# A nanobody against the helices and turn of a small bacterial domain

A surface made of short helices and the turn between them poses a mixed chemical problem. Leucine and alanine side chains lie among glutamines, acids and arginines, so a binder must cover the nonpolar groups without stranding the polar ones away from water. The target here, a helix-turn-helix domain protein from Betaproteobacteria, presents such a surface to a nanobody.

Target sequence: MKDKKLPTKMFGAVLQELRLQQALTQDQLAERADTERSHISALERAEKGPSLATIFSLADALKIPAGDLMTLVEQRLKTHRS

Starting nanobody: QVQLQESGGGLVQAGGSLRLSCTTSGFTDRISNVSWFRQAPGEEREFVGAITLEVGITYYADSVKGRFTISRDNAKNTFYLQMNSLKTEDTAVYYCAAHERLSGSPDDRLYWGQGTQVTVSS

Co-folded model of the target and the binder:
């Protein structure tokens, strides 16, 4: 079964997990990423997918390399499919 | 204002189990997430796990996956951290934290409990 939204769902889950791990509110993460809290909320709920620019801004706000962020997303995808 | 109090800490032998409680009061219908953190002496505070209230998704640190479980009671005032197969490395002060979503405001807030000591002896 190929869910077109699966990568977006896993991105949202990873984003939420990393934010909670750092004890950040959605507003605090949005401020770090120079975006709106509503955008963070939409990403976490998988209501929209992130642009490439958004991925880099969020990785910087979370203080991890964007590659590491996307590796976590890939790991969630593998676990979900297995 | 949301207030949090942890309980259930104590001394337990390695391999044993312990259940921590986080009792919430105040504006509990505004709580969006409850998280558990721990801090051992001389260490930085470490994420243990979280539960989201809208969807019920749980997250766990790799170091506790399969051993710890977060749950809530039906009254939605108390959150639990069930800790099984405890190791001496789990010795720490355990804190609960809650995110509160403020209606009509772009800010959400994070509240912390006072902490409860868990000591795992060999």
């Amino acid at each position: 079964m190929k869910d077109k939204k699966l990568p977006t769902k896993m991105f949202g889950a990873v984003l939420q997990e990393l934010r909670l791990q750092q004890a950040l509110t959605q507003d605090q993460l949005a401020e770090r990423a120079d975006t709106e809290r509503s955008h963070i909320s939409a990403l976490e709920r998988a209501e929209k997918g992130p642009s490439l620019a958004t991925i880099f801004s969020l990785a910087d706000a979370l203080k991890i390399p964007a590659g590491d962020l996307m590796t976590l997303v890939e790991q969630r995808l593998k676990t979900h499919r297995s | 204002q949301v207030q949090l109090q942890e309980s259930g800490g104590g001394l337990v032998q390695a391999g044993g189990s312990l259940r921590l409680s986080c009792t919430t009061s105040g504006f509990t219908d505004r709580i969006s997430n409850v998280s558990w953190f721990r801090q051992a002496p001389g260490e930085e505070r470490e994420f243990v796990g979280a539960i989201t209230l809208e969807v019920g998704i749980t997250y766990y640190a790799d170091s506790v996956k399969g051993r710890f479980t977060i749950s809530r009671d039906n009254a939605k005032n108390t959150f639990y951290l069930q800790m099984n197969s405890l190791k001496t490395e789990d010795t720490a002060v355990y804190y609960c934290a809650a995110h509160e979503r403020l209606s009509g405001s772009p800010d959400d807030r994070l509240y912390w409990g006072q902490g409860t000591q868990v000591t795992v002896s060999s």

All structures and effects on binding come from a computational model's assessment of the interface, and none is measured. Numbering runs sequentially along each chain, with no antibody scheme. Each step makes one or two replacements in the working design, the best variant so far, and is judged against it.

## CDR3 and the start of a target helix

The first step changes proline 106 to glycine in CDR3, the binder's third hypervariable loop. The proline's backbone forms a hydrogen bond with target Arg37. Predicted affinity rises, and Gly106 enters the working design. The same bond persists, so the contacts do not explain the gain, although a freer backbone may let the loop settle with less strain.

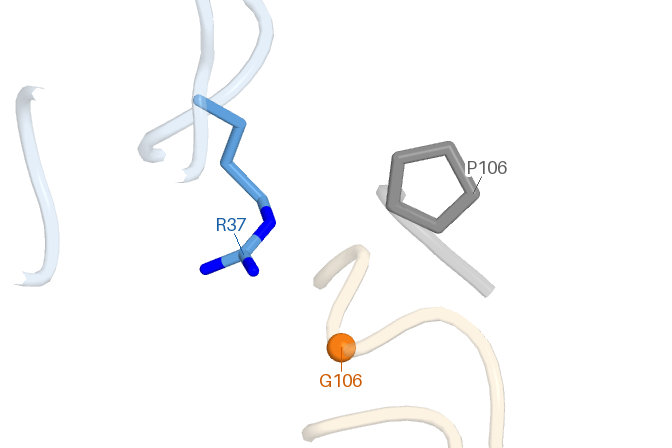
Proline 106 to glycine beside target Arg37, with the old binder laid onto the new pose, the old side chain gray, the new orange and the target blue. These views use one predicted model apiece and draw its polar contacts as dashes; some don't hold up in repeat predictions, and the text doesn't count them.

The next step pairs glycine 106 to glutamine with aspartate 108 to threonine. Gly106 bonds to target Arg37, while Asp108 rests against target Thr25 and Gln26, hydrogen-bonds to the Gln26 backbone and lies near the like-charged Asp27. Predicted binding is far weaker. The nanobody docks differently, with Gln106 bonding to target Arg76 and Thr108 finding no lasting partner. Either replacement could be responsible.

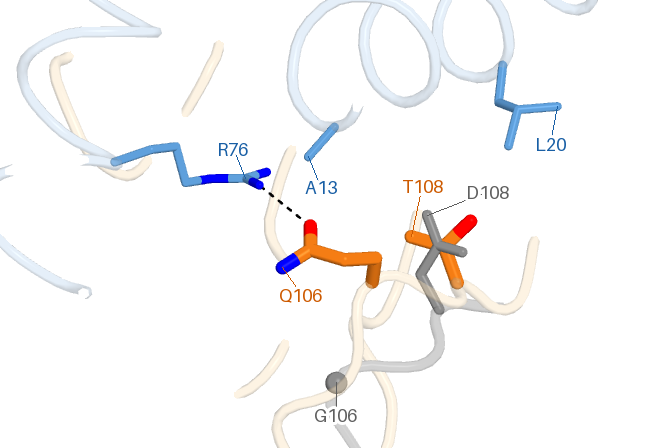
Glycine 106 to glutamine and aspartate 108 to threonine, with target Ala13, Leu20 and Arg76.

Aspartate 108 to serine, made alone, alters the same contact with target Thr25 and Gln26. Predicted affinity falls sharply. The binder takes another pose, in which Ser108 has no stable contact. Target Gln26 begins a helix, where exposed backbone amides attract negative charge, and a short, neutral serine probably cannot replace a carboxylate there.

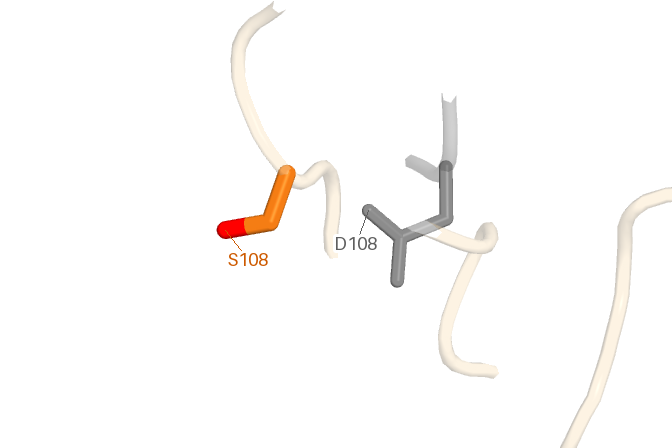
Aspartate 108 to serine, with no target residue near enough to draw.

## CDR2 and CDR3 on either side of target Leu20

In CDR2, threonine 52 to histidine replaces a residue that only grazes target Gln16. The variant is a far poorer predicted binder. The model finds no reliable placement for it, so there are no new contacts to read. The imidazole ring may be too bulky for this space.

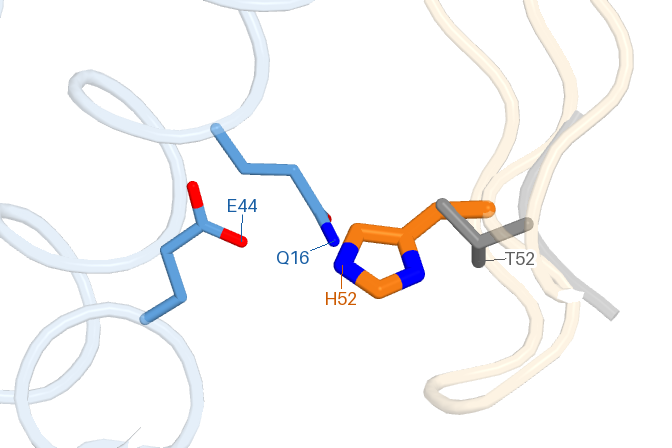
Threonine 52 to histidine, laid onto the earlier pose beside target Gln16 and Glu44.

Glycine 106 to leucine and leucine 110 to glutamate come together in CDR3, where Gly106 bonds to target Arg37 and Leu110 lies against target Ala23. Predicted binding weakens greatly. In a different pose, Leu106 brushes target Gln16 and Glu110 holds on to nothing. A carboxylate is plausibly a poor cover for an alanine methyl group, but this step cannot separate the two replacements.

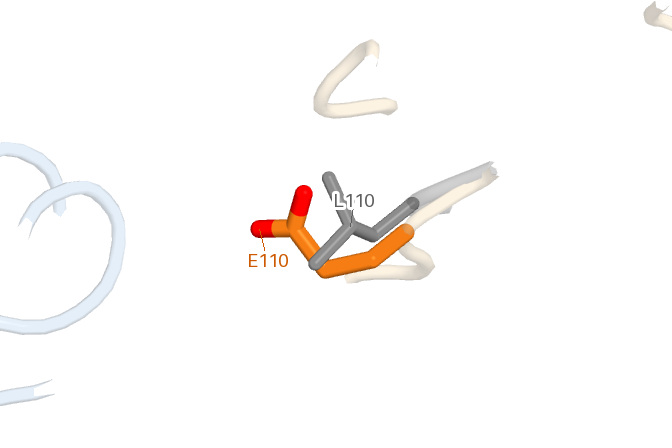
Leucine 110 to glutamate, with no target residue within drawing range.

Tyrosine 59 to aspartate alters a CDR2 residue that lies across target Gln16, Glu17, Leu20 and Arg76 and hydrogen-bonds to Gln16 and the Ala13 backbone. The fall in predicted affinity is large. Asp59 forms a salt bridge with target Arg76 but presses against the like-charged Glu17. Target Leu20 loses binder Phe47 and gains binder His99. The ion pair apparently cannot repay the loss of the ring and its hydrogen bonds.

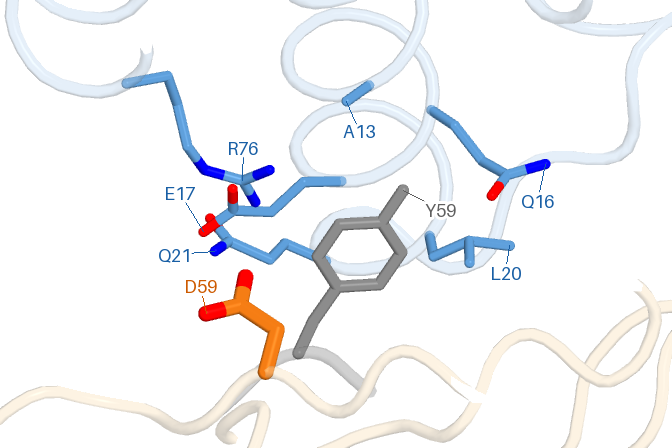
Tyrosine 59 to aspartate among target Ala13, Gln16, Glu17, Leu20 and Arg76.

Aspartate 107 to glutamate lengthens a CDR3 side chain that touches another acid, target Asp27. Predicted binding is essentially unchanged, and the working design keeps Asp107. Glu107 makes only slight contact with Asp27 but carries the same charge, so any repulsion probably remains.

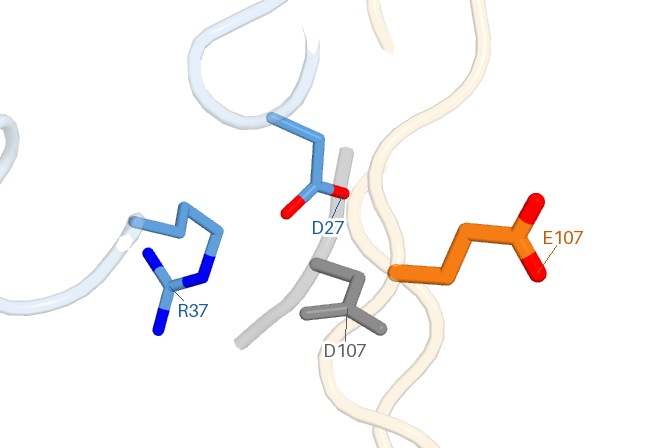
Aspartate 107 to glutamate near target Asp27 and Arg37.

Asparagine 33 to glutamine, in CDR1, is combined with aspartate 108 to threonine. Asn33 sits against target Leu20, and Asp108 engages target Thr25 and Gln26. The result is a much poorer predicted binder. No dependable pose emerges, and the loss cannot be divided between the longer amide and the missing carboxylate.

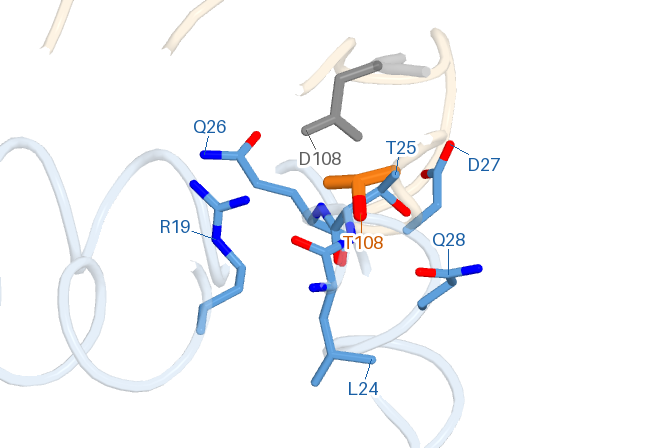
Aspartate 108 to threonine, laid onto the earlier pose near target Thr25, Gln26 and Asp27.

Tyrosine 59 to lysine puts a positive charge where the ring spans target Gln16, Glu17, Leu20 and Arg76. Predicted affinity drops steeply. Lys59 forms a salt bridge with target Glu17 but comes close to the like-charged Arg76. The pose shifts, and binder Phe47, His99 and Asp107 lose their packing against target Leu20, Thr25 and Asp27, respectively. With both charges present on this patch, either sign meets a repulsive neighbor, which may be one reason a broad, neutral ring suits it better.

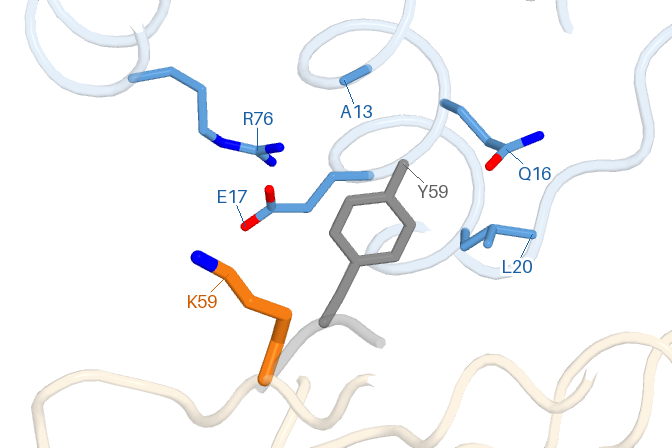
Tyrosine 59 to lysine among target Gln16, Glu17, Leu20 and Arg76.

## The target's turn and its flanking helices

Histidine 99 to valine changes a CDR3 residue that hydrogen-bonds to the backbone of target Leu24 and leans on Thr25. Predicted binding is weaker. Val99 still touches Thr25, but its side chain cannot form the bond. Binder Phe37, Asp107 and Asp108 also lose their packing against target Gln21, Asp27 and Gln26, respectively, which suggests that the histidine helps align the wider interface.

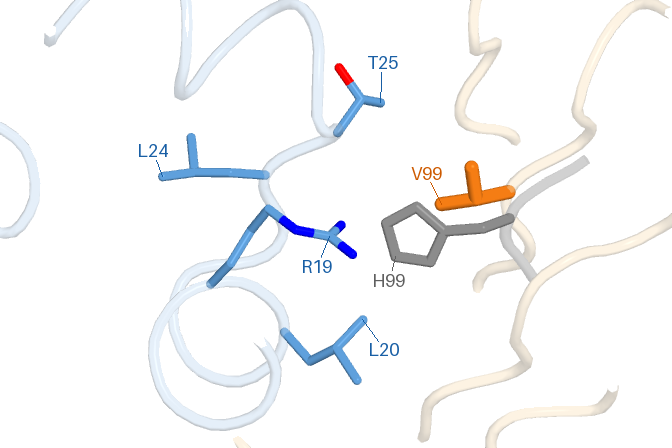
Histidine 99 to valine beside target Arg19, Leu20, Leu24 and Thr25.

Tyrosine 59 to glutamate accompanies arginine 101 to histidine. Tyr59 covers the target helix around Gln16, while Arg101, in CDR3, bonds to target Gln26 and lies near the like-charged Arg37. Predicted affinity falls a long way, and the model cannot place the binder with confidence. The result agrees with the other charged replacements of Tyr59, but the share due to His101 is unknown.

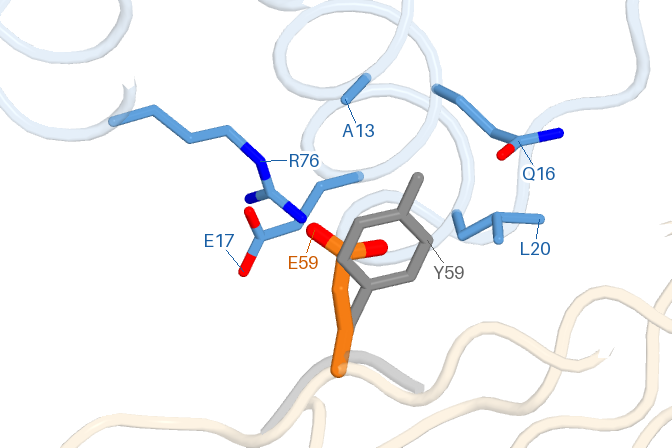
Tyrosine 59 to glutamate, laid onto the earlier pose with target Gln16, Glu17, Leu20 and Arg76.

Another step joins histidine 99 to valine with serine 105 to glycine. His99 holds target Leu24 and Thr25, whereas Ser105 scarcely reaches target Arg37. This variant is a far poorer predicted binder. It docks differently, with Val99 against target Leu20 and Gln21 and Gly105 lacking a steady partner. The loss exceeds that from Val99 alone, so the glycine seems to add a cost in this setting, perhaps by loosening a loop that has already lost an anchor.

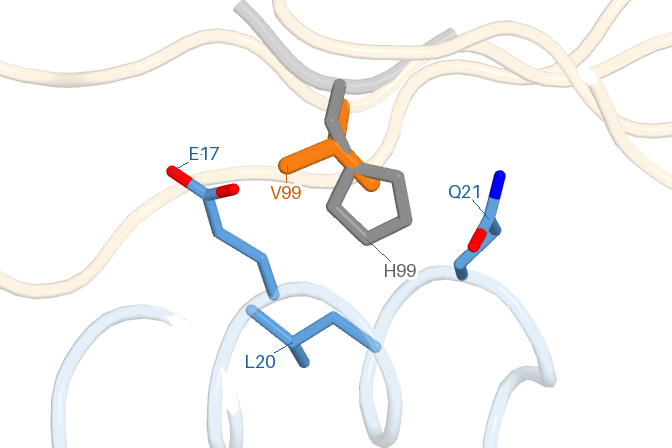
Histidine 99 to valine, with target Glu17, Leu20 and Gln21.

Aspartate 108 to histidine substitutes a ring for the carboxylate beside target Thr25 and the Gln26 backbone. Predicted affinity falls. The binder adopts a different pose, with His108 against target Leu20. Like serine, histidine appears unable to hold the start of the helix, though its new contact may soften the loss.

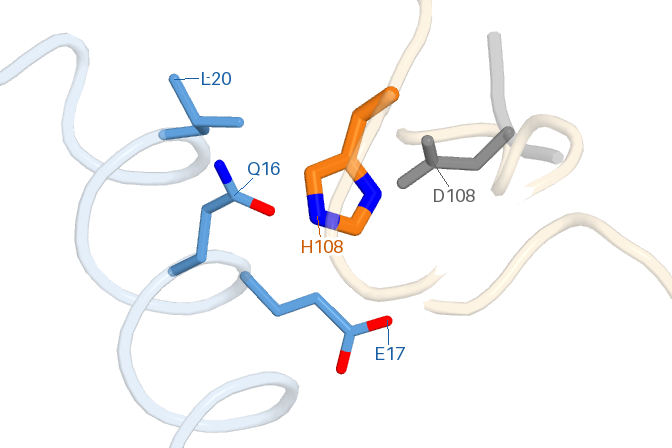
Aspartate 108 to histidine, with target Gln16, Glu17 and Leu20.

Leucine 110 to lysine changes the CDR3 side chain that covers target Ala23. The outcome is weaker predicted binding. In a rearranged complex, Lys110 only skims target Leu20 and Gln21. This single replacement supports the inference that Ala23 is best met by an uncharged, nonpolar group.

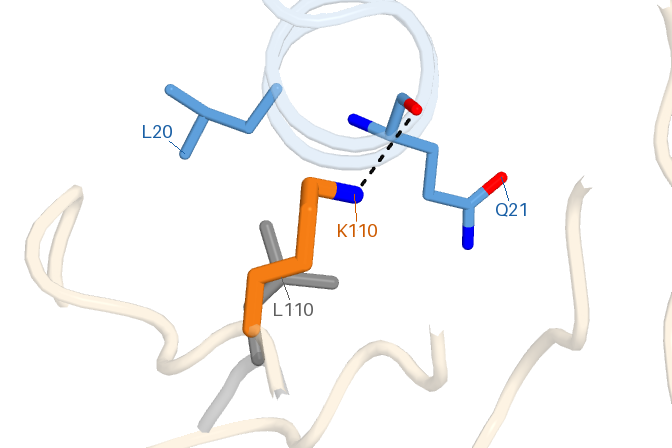
Leucine 110 to lysine, with target Leu20 and Gln21.

Asparagine 33 to methionine offers a longer, nonpolar side chain where the binder meets target Leu20. Predicted binding is much weaker, and no trustworthy pose is found. Together with the glutamine variant, this hints that compact size matters more here than hydrophobic character.

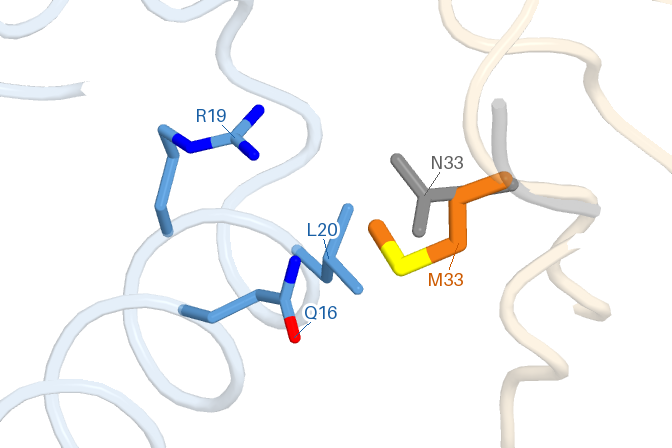
Asparagine 33 to methionine, laid onto the earlier pose with target Gln16, Arg19 and Leu20.

## The polar edges at target Asp27 and Gln16

Aspartate 107 to glycine removes the acidic side chain that rests against target Asp27. The variant is a better predicted binder and becomes the working design. Gly107 only lightly touches target Asp27 and Arg37. Relief of charge repulsion is a likely reason, consistent with the lack of change when glutamate preserves the charge. Added backbone freedom may also contribute.

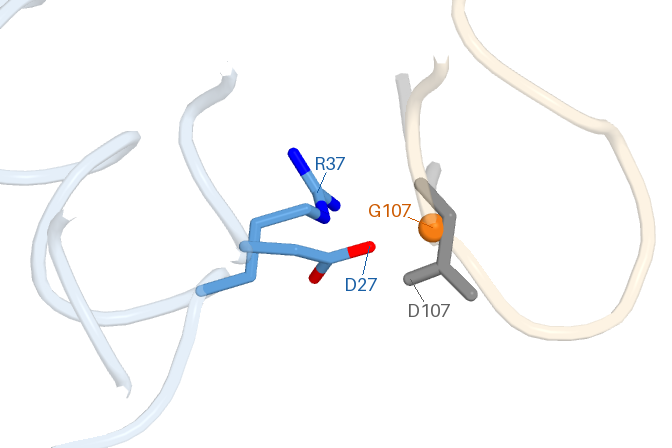
Aspartate 107 to glycine near target Asp27 and Arg37.

Threonine 52 to asparagine and valine 55 to leucine are made together in CDR2. Thr52 just reaches target Gln16, and Val55 has no persistent contact. Predicted binding is stronger, and both replacements are carried forward. Asn52 now sits against target Gln16, while Leu55 brushes target Gln16, Glu44 and Arg45. A small amide may fit where histidine seems too large, but neither replacement can be credited alone.

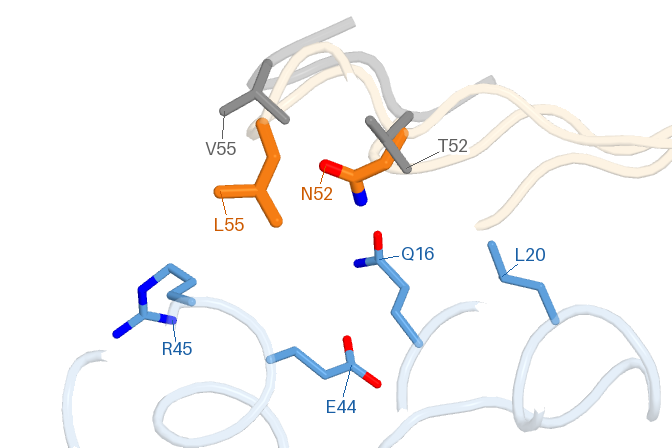
Threonine 52 to asparagine and valine 55 to leucine, with target Gln16, Leu20, Glu44 and Arg45.

Aspartate 108 to serine is then made in this new working design, where Asp108 touches target Thr25 and Gln26 and bonds to the backbones of both Gln26 and Asp27. Predicted affinity falls heavily, so Asp108 stays. Ser108 makes only glancing contact with target Thr25, Gln26 and Arg37. Elsewhere, binder Asn52 gains a hydrogen bond to target Gln16, binder His99 meets target Leu20, and binder Arg101 is no longer close to target Arg37 and Arg45. These changes apparently cannot compensate for the lost backbone bonds.

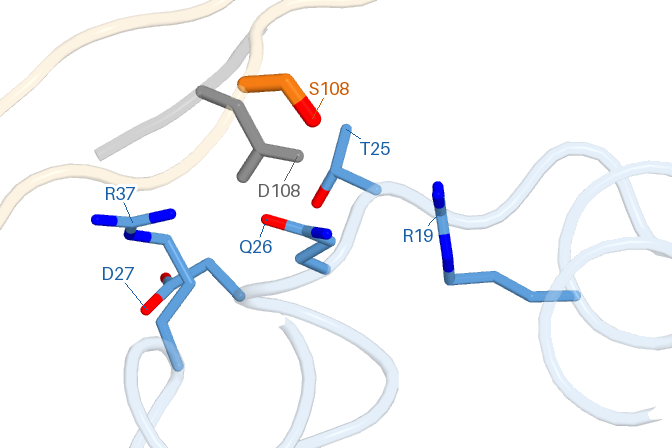
Aspartate 108 to serine beside target Thr25, Gln26, Asp27 and Arg37.

## The whole interface

The best design carries threonine 52 to asparagine, valine 55 to leucine, proline 106 to glycine and aspartate 107 to glycine. It is a far better predicted binder than the start, and its interface is modelled with confidence.

Final nanobody: QVQLQESGGGLVQAGGSLRLSCTTSGFTDRISNVSWFRQAPGEEREFVGAINLELGITYYADSVKGRFTISRDNAKNTFYLQMNSLKTEDTAVYYCAAHERLSGSGGDRLYWGQGTQVTVSS

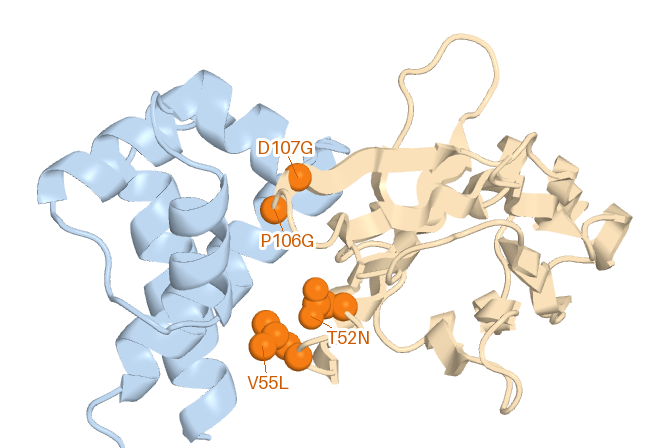
The final complex, with the target pale blue, the binder pale orange and the side chains that differ from the start as orange spheres.

The predictions favor a binder that combines nonpolar cover with hydrogen bonds to the target's backbone. Aspartate at binder position 108 meets the start of the target helix at Gln26 and Asp27, despite the nearby like charge. Histidine at 99 bonds to the target's turn at Leu24, and tyrosine at 59 spreads over target Ala13, Gln16, Glu17 and Leu20 while bonding to Gln16. Binder Leu110 covers target Ala23. Framework residues Phe37, Phe47 and Trp112, which are never varied, share the patch formed by target Leu20, Gln21 and Ala23.

Around these anchors, the predictions favor a compact asparagine at binder position 33, asparagine at 52 together with leucine at 55, and glycines at 106 and 107. They disfavor charge at 59 or 110, longer side chains at 33, histidine at 52, valine at 99, an acid at 107 and every tested substitute for Asp108. On this surface, a new salt bridge is expected to be a poor trade for a well-seated aromatic ring and its hydrogen bonds.